Design review of a minibinder against exoenzyme S

The starting design was a 64-residue minibinder, two helices joined by a loop, that lay across strands of the mART core domain of Pseudomonas aeruginosa secreted exoenzyme S. All structures and binding effects described here were computed, not measured.

Target sequence: DGLVKRFGADAEKYLGRQPGGIHSDAEVMALGLYTGIHYADLNRALRQGQELDAGQKLIDQGMSAAFEKSGQAEQVVKTFRGTRGGDAFNAVEEGKVGHDDGYLSTSLNPGVARSFGQGTISTVFGRSGIDVSGISNYKNEKEILYNKETDMRVLLSASDEQGVTRRVLEEAALGE

Starting design: GRLLRKIISKLFGFFIDAVEDYVFNHRKRNRKRSKKSAIELRRGVANMKKAYLFIVAILEEFAK

Predicted complex (target, then binder):
């Protein structure tokens, strides 16, 4: 496997962990590597339109394959995401659909989401997220991960008196 | 005064929570995808925001 050749033990440590028992070793290792240290550079490259390096391509390929296998949750799932400043949805008019060019990390725990930043705190409703808590070394983050370029409708953007933007997003597919 | 400003501040949190609950419950009841339910949801949220902003505007007039 290319991930083992490129990342060695850093990839292999995730073997045997499964979000739902349907993912290949490559998919599990890609998700694990992402949740470790690789999310930052990968998402920066995707959001900036940069060409991915060989390792990033392998992670992106494994993650994309993981999302292709994952189904839709039977019940809509509510999660939260915090960013220090704005995010990709700043440019999306309320009521309209947009997406993040990178992978969208969210948490079932709003306190965890706020710890990543309070410039924008988003509530995300969706069914296509992968619960990566069984894979991640940071299980307390209760992370639900959405595929890059997942279309989200901005149902609400509003700011409090301290200037914190609260946003409510839903997967556009829920309303189609 | 100060009590009224605390009320205004707390109202934002209640408004956000209400929207989140409305969306969650609406999607739980309307599991099937439909244009009708999508329009209804968006209209409902827009109406809640309008009502919230109206109430805040009234309260802020009294707080000056």
């Amino acid at each position: 496997d290319g991930l083992v050749k490129r990342f060695g033990a850093d990839a292999e440590k995730y073997l045997g962990r499964q979000p739902g028992g349907i993912h290949s070793d490559a998919e599990v290792m890609a998700l694990g590597l992402y949740t470790g240290i690789h999310y930052a550079d990968l998402n920066r490259a995707l959001r900036q339109g940069q060409e991915l390096d060989a390792g990033q391509k392998l992670i992106d390929q494994g993650m994309s394959a993981a999302f292709e296998k994952s189904g839709q949750a039977e019940q809509v799932v509510k999660t939260f995401r915090g960013t220090r400043g704005g995010d990709a949805f700043n440019a999306v008019e309320e009521g309209k659909v947009g997406h993040d060019d990178g992978y969208l990390s969210t948490s079932l725990n709003p306190g965890v989401a706020r710890s990543f930043g309070q410039g924008t705190i988003s509530t995300v409703f969706g069914r296509s997220g992968i619960d990566v808590s069984g894979i991640s070394n940071y299980k307390n983050e209760k992370e639900i991960l959405y595929n890059k370029e997942t279309d989200m409708r901005v149902l609400l953007s509003a700011s409090d008196e301290q200037g914190v933007t609260r946003r409510v997003l839903e997967e556009a597919a829920l309303g189609e | 005064g100060r009590l009224l400003r605390k009320i205004i501040s707390k109202l934002f949190g209640f408004f956000i929570d209400a929207v989140e609950d409305y969306v969650f419950n609406h999607r739980k009841r309307n599991r099937k995808r439909s244009k009708k339910s999508a329009i209804e949801l968006r209209r409902g949220v827009a109406n809640m925001k309008k009502a919230y902003l109206f109430i805040v505007a009234i309260l802020e007039e009294f707080a000056k």

The binder's first helix supplied most of the interface. Phe12 rested on target residues Ala158 to Asp160 and Arg166, while Phe15, Val19, Val23 and Phe24 covered a hydrophobic strip formed by target Leu156, Leu155, Phe125 and Val76. Binder Glu20 paired with target Arg166, and Lys49, on the second helix, paired with target Glu94.

The first design made the edit I16P in the first helix, where isoleucine had leaned on target Arg166. It was predicted to weaken binding, and the start remained the running best. Proline still touched Arg166, so the cost probably lay in the backbone, since proline lacks the amide hydrogen that a helix needs for regular hydrogen bonding.

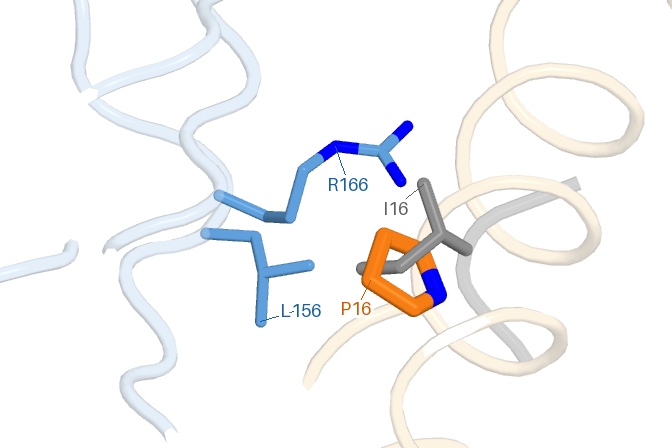
I16P, with the old side chain in gray, the new one in orange, and target Leu156 and Arg166 in blue. Here and below, any dashes link polar atoms that lie close in one sampled model; the discussion ignores those that don't recur across predictions.

The next design combined R33E and K49R. Arg33, in the binder's loop, had contacted target Ala173 and Glu176, while Lys49 had lain against target Glu94 and Leu156. The predicted effect relative to the start was negative. Glu33 formed a salt bridge with target Arg153 but sat near the like-charged Glu170, and Arg49 kept the Glu94 bridge without lysine's packing. Either the repulsion or the looser fit could have been responsible.

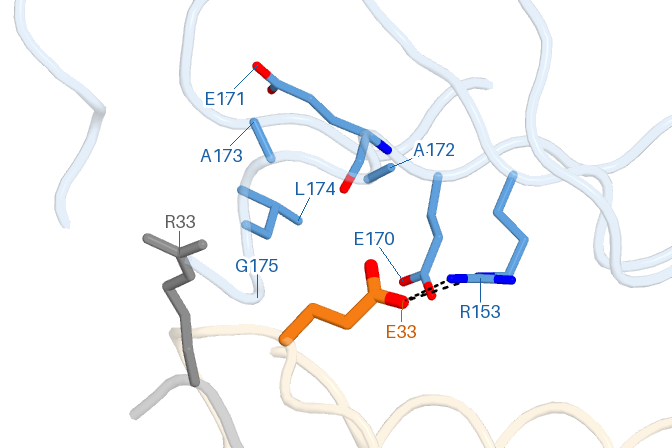
R33E beside target Arg153 and the stretch from Glu170 to Gly175.

F12Y, I16D, R27V and K35H came together. Binder Phe12 and Ile16 had shared target Arg166, Arg27 had contacted target Val76, Glu170 and Leu174, and Lys35, on the second helix, had grazed target Gly175. The set was computed to be strongly unfavorable against the start. The binder could not be placed reliably, so no contacts explained the result, though added polarity on the first helix's hydrophobic face was a plausible cause.

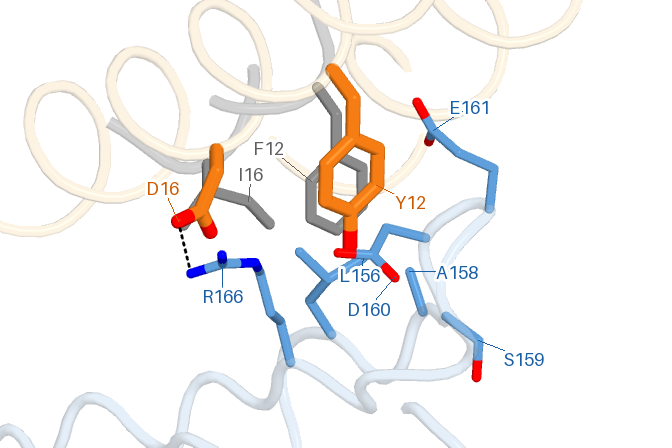
F12Y and I16D with target Leu156, Ala158 to Glu161, and Arg166.

F15W and V23F enlarged two first-helix residues. Phe15 had rested on target Leu156, and Val23 on target Phe125 and Leu155. Compared with the start, the pair was predicted to be very harmful. Trp15 additionally reached target Ala158 and Phe23 reached target Glu170, but binder Phe24 came off target Val76. The added bulk may have kept the helix from seating properly.

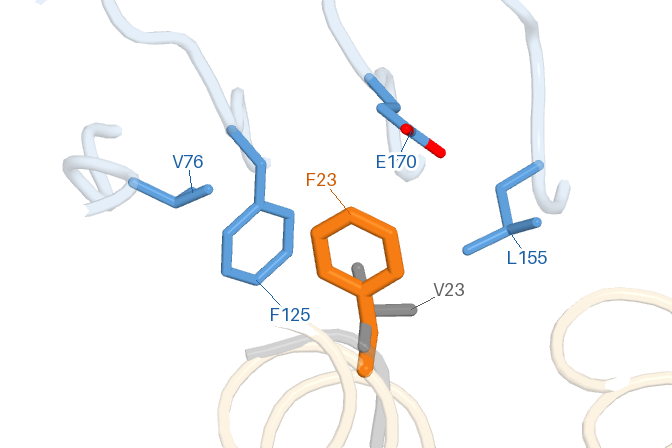
V23F among target Val76, Phe125, Leu155 and Glu170.

Another design carried F12K, F15L, K28F and R33V. The two phenylalanines had covered target Leu156, Ala158 to Asp160 and Arg166, Lys28 had brushed target Gln75 and Val76, and Arg33 had met target Ala173 and Glu176. These edits were predicted to weaken binding greatly, leaving the start as the running best. Phe28 settled on Gln75, but Lys12 gave up Ala158 and Arg166, and Leu15 and Val33 hardly reached the target. Lost aromatic packing was a likely cause, although no edit was isolated.

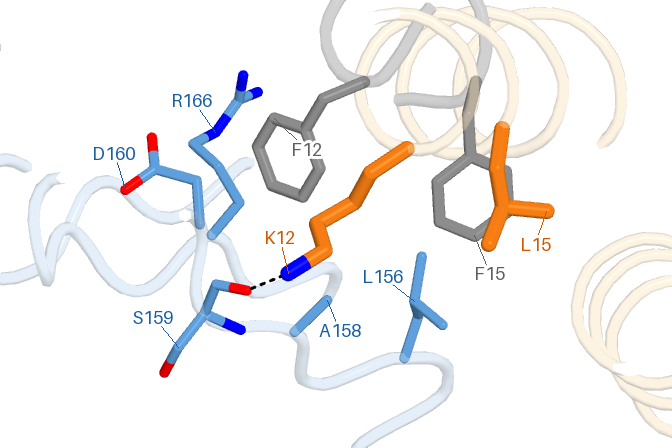
F12K and F15L against target Leu156, Ala158 to Asp160, and Arg166.

R33G was paired with F54N. Arg33 had hydrogen-bonded to the backbone of target Ala173 and touched Glu176, whereas Phe54, on the second helix, had made no lasting target contact. The pair was predicted to be helpful and became the running best. Gly33 only skimmed the target, Asn54 stayed clear of it, and binder Leu41 gained contact with target Leu155. A more flexible loop may have let the second helix settle, but F54N could also have contributed.

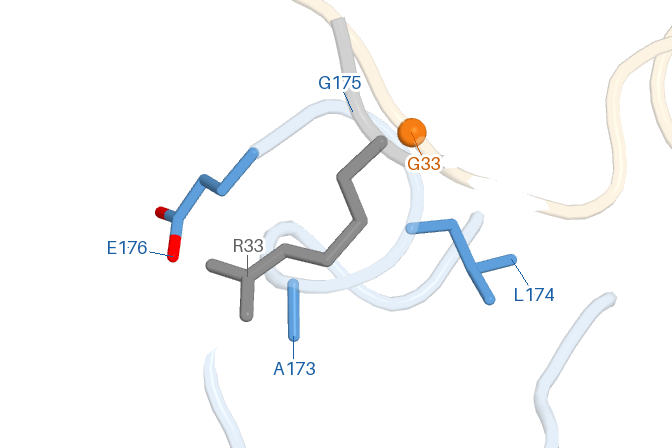
R33G near target Ala173 to Glu176.

On this background, K28Q replaced a lysine late in the first helix that had only brushed target Gln75 and Val76. The edit was predicted to be harmless, and the running best stood. Glutamine made the same glancing contact, suggesting that charge mattered little at this edge.

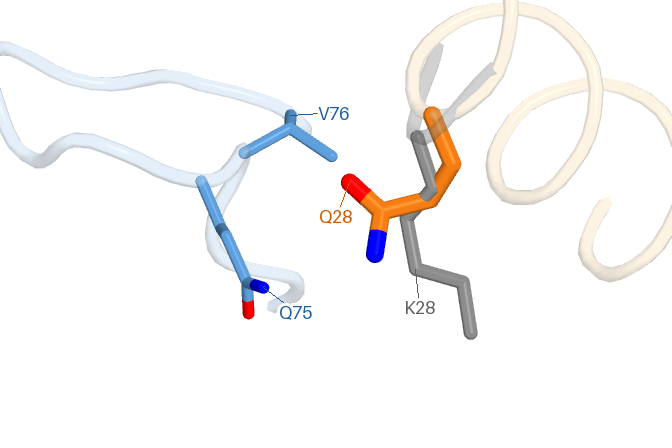
K28Q beside target Gln75 and Val76.

A38T changed a second-helix alanine that had sat against target Gly175. It was predicted to strengthen binding and was carried forward with R33G and F54N. Thr38 lay against target Arg153, while binder Arg42 and Val45 gained contact with target Gly95 and Leu156, respectively. A somewhat larger side chain probably helped this helix engage the target.

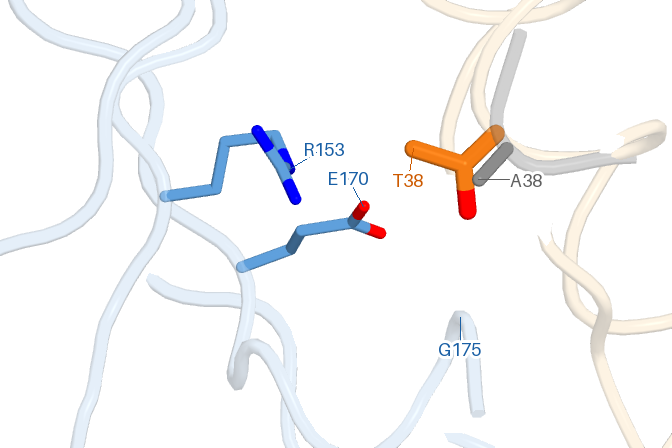
A38T with target Arg153, Glu170 and Gly175.

R27L and R31P removed two arginines around the end of the first helix. Arg27 had touched target Val76 and Leu174 and paired with Glu170, while Arg31, in the loop, had paired with target Glu74 but sat near the like-charged Arg127. The predicted effect was neutral, so the running best was unchanged. Leu27 rested on target Val76 and Phe125, and the Pro31 backbone hydrogen-bonded to Arg127. These gains may have offset the lost salt bridges.

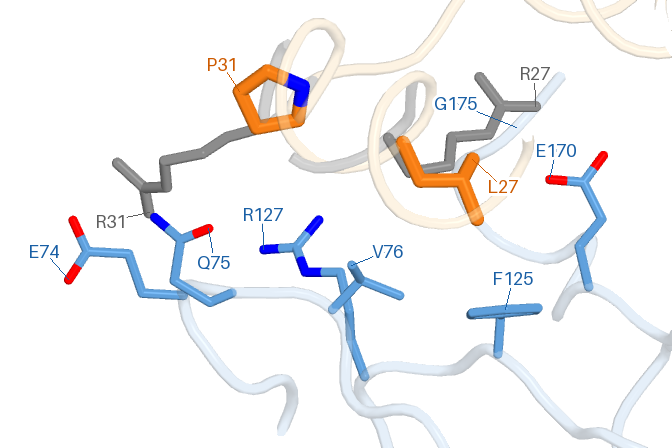
R27L and R31P among target Glu74, Val76, Phe125, Arg127 and Glu170.

R27L was also tried alone, again replacing the arginine paired with target Glu170. It was computed to be neither favorable nor unfavorable and was not kept. Leucine contacted target Val76, Phe125 and Glu170, so hydrophobic packing apparently substituted for the salt bridge.

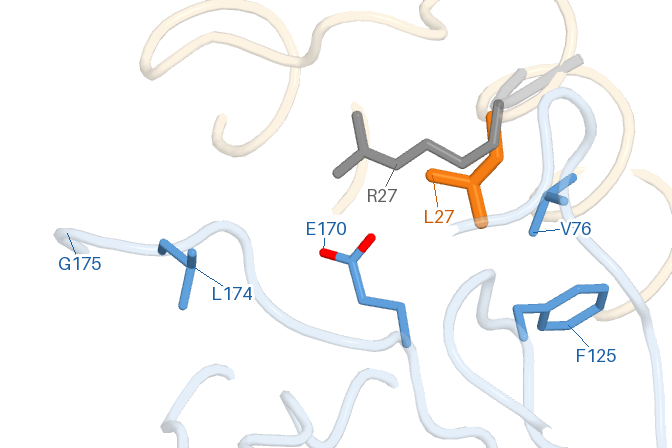
R27L with target Val76, Phe125, Glu170 and Leu174.

T38E and R42V altered the second helix opposite target Arg153. Both old residues had touched that arginine, and Arg42 had brought a like charge close to it. The pair was predicted to leave binding about the same, and the running best stayed. Glu38 formed a salt bridge with Arg153, but Val42 scarcely reached the target, so better charge matching may have been cancelled by poorer packing.

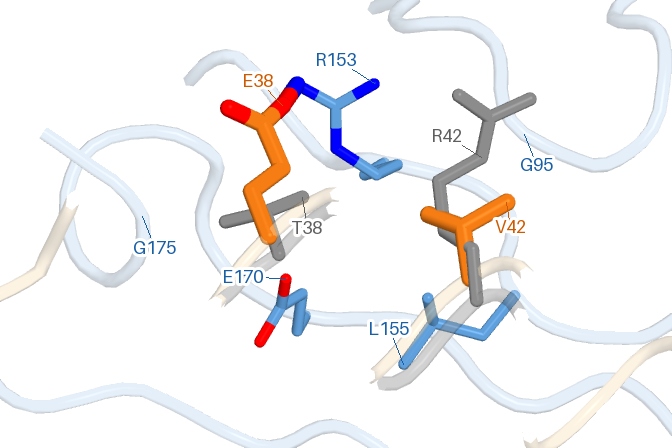
T38E and R42V facing target Gly95, Arg153 and Leu155.

I8L, R27L, R31P and R42V were then combined. Ile8, on the first helix, had had no stable target contact. Arg27 and Arg31 had paired with target Glu170 and Glu74, and Arg42 had touched target Gly95 and Arg153. The predicted effect was positive, and this design became the running best. Leu27 covered target Val76, Phe125 and Glu170, the Pro31 backbone bonded to target Arg127, Val42 rested on Gly95, and Leu8 stayed off the target. Relieving repulsion at both Arg127 and Arg153 may have helped. However, the arginine edits had appeared in neutral designs and I8L was never tried alone, so no single edit could take the credit.

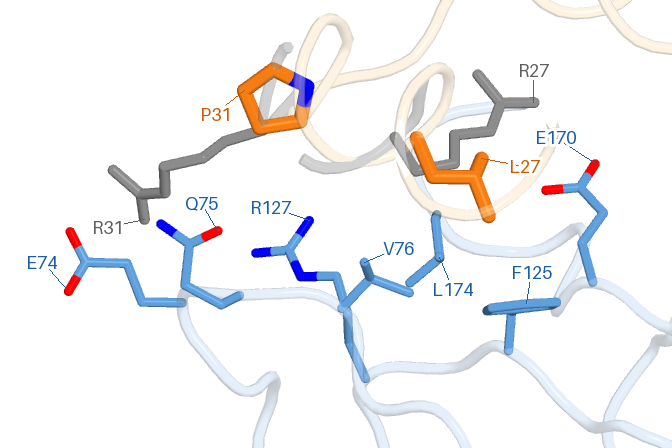
R27L and R31P near target Glu74, Val76, Phe125, Arg127 and Glu170.

T38N replaced a threonine that now touched target Arg153 and hydrogen-bonded to Glu176. It was predicted to be harmless but brought no gain, and Thr38 was retained. Asn38 bonded instead to the backbone of target Leu174 and Gly175, suggesting that this position could engage the target in more than one way.

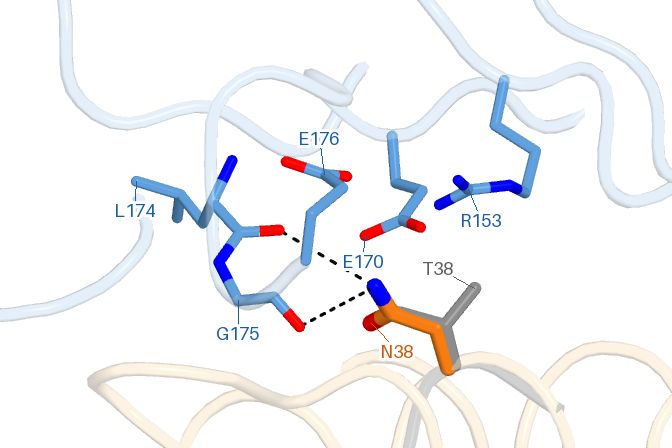
T38N with target Arg153 and Leu174 to Glu176.

A further design made E20W, F24W, P31S and L41K. Glu20 had formed salt bridges with target Lys78 and Arg166 and a hydrogen bond with Thr123, and Phe24 had covered target Val76, Lys78 and Phe125. Pro31 had bonded to target Arg127, and Leu41, on the second helix, had rested on target Leu155 and Glu170. Against the running best, the set was computed to be highly unfavorable. The binder shifted to a different pose, with Trp20 on target Leu156 and Arg166 to Val168, Trp24 on target Ile121 and Arg166, and Ser31 and Lys41 disengaged. Losing the polar anchor while adding bulk may have displaced it, though the edits were not separated.

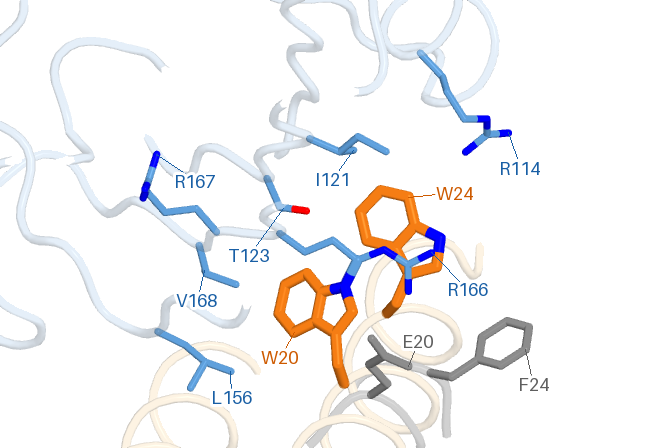
E20W and F24W, with the old binder laid onto the new pose, near target Ile121, Thr123, Leu156 and Arg166 to Val168.

The best design overall carried I8L, R27L, R31P, R33G, A38T, R42V and F54N. It was predicted to bind far better than the start, with a confidently modelled interface.

Final design: GRLLRKILSKLFGFFIDAVEDYVFNHLKRNPKGSKKSTIELVRGVANMKKAYLNIVAILEEFAK

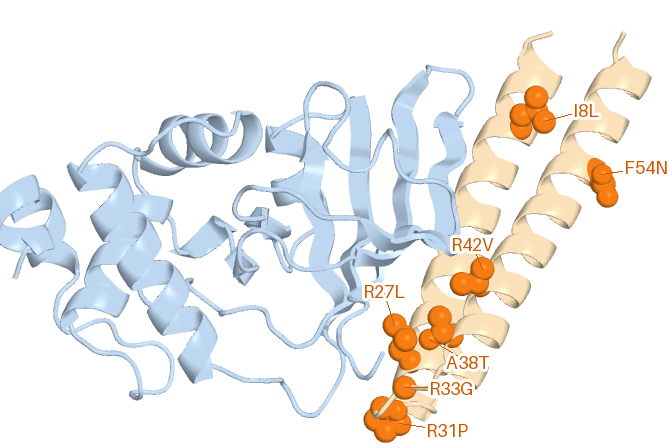
The final complex, with the target in pale blue, the binder in pale orange, and side chains that differ from the start as orange spheres.

For this target, the predictions favored a helix laying Phe15, Val19, Val23 and Phe24 along the target's hydrophobic strip, with Phe12 and Ile16 against target Arg166 and an acidic Glu20 between target Lys78 and Arg166. On the second helix, they favored hydrophobic Leu41 and Val45 over target Leu155 and Leu156, Lys49 beside target Glu94, and a modest polar side chain such as threonine or asparagine at position 38. Binder position 27 accepted leucine or arginine, and the best design had shed the arginines at 31, 33 and 42. Much of this evidence came from grouped edits or contacts alone. Within that limit, the predictions argued against proline inside the first helix, new charges on the hydrophobic face, and larger aromatics at positions 15, 20, 23 and 24.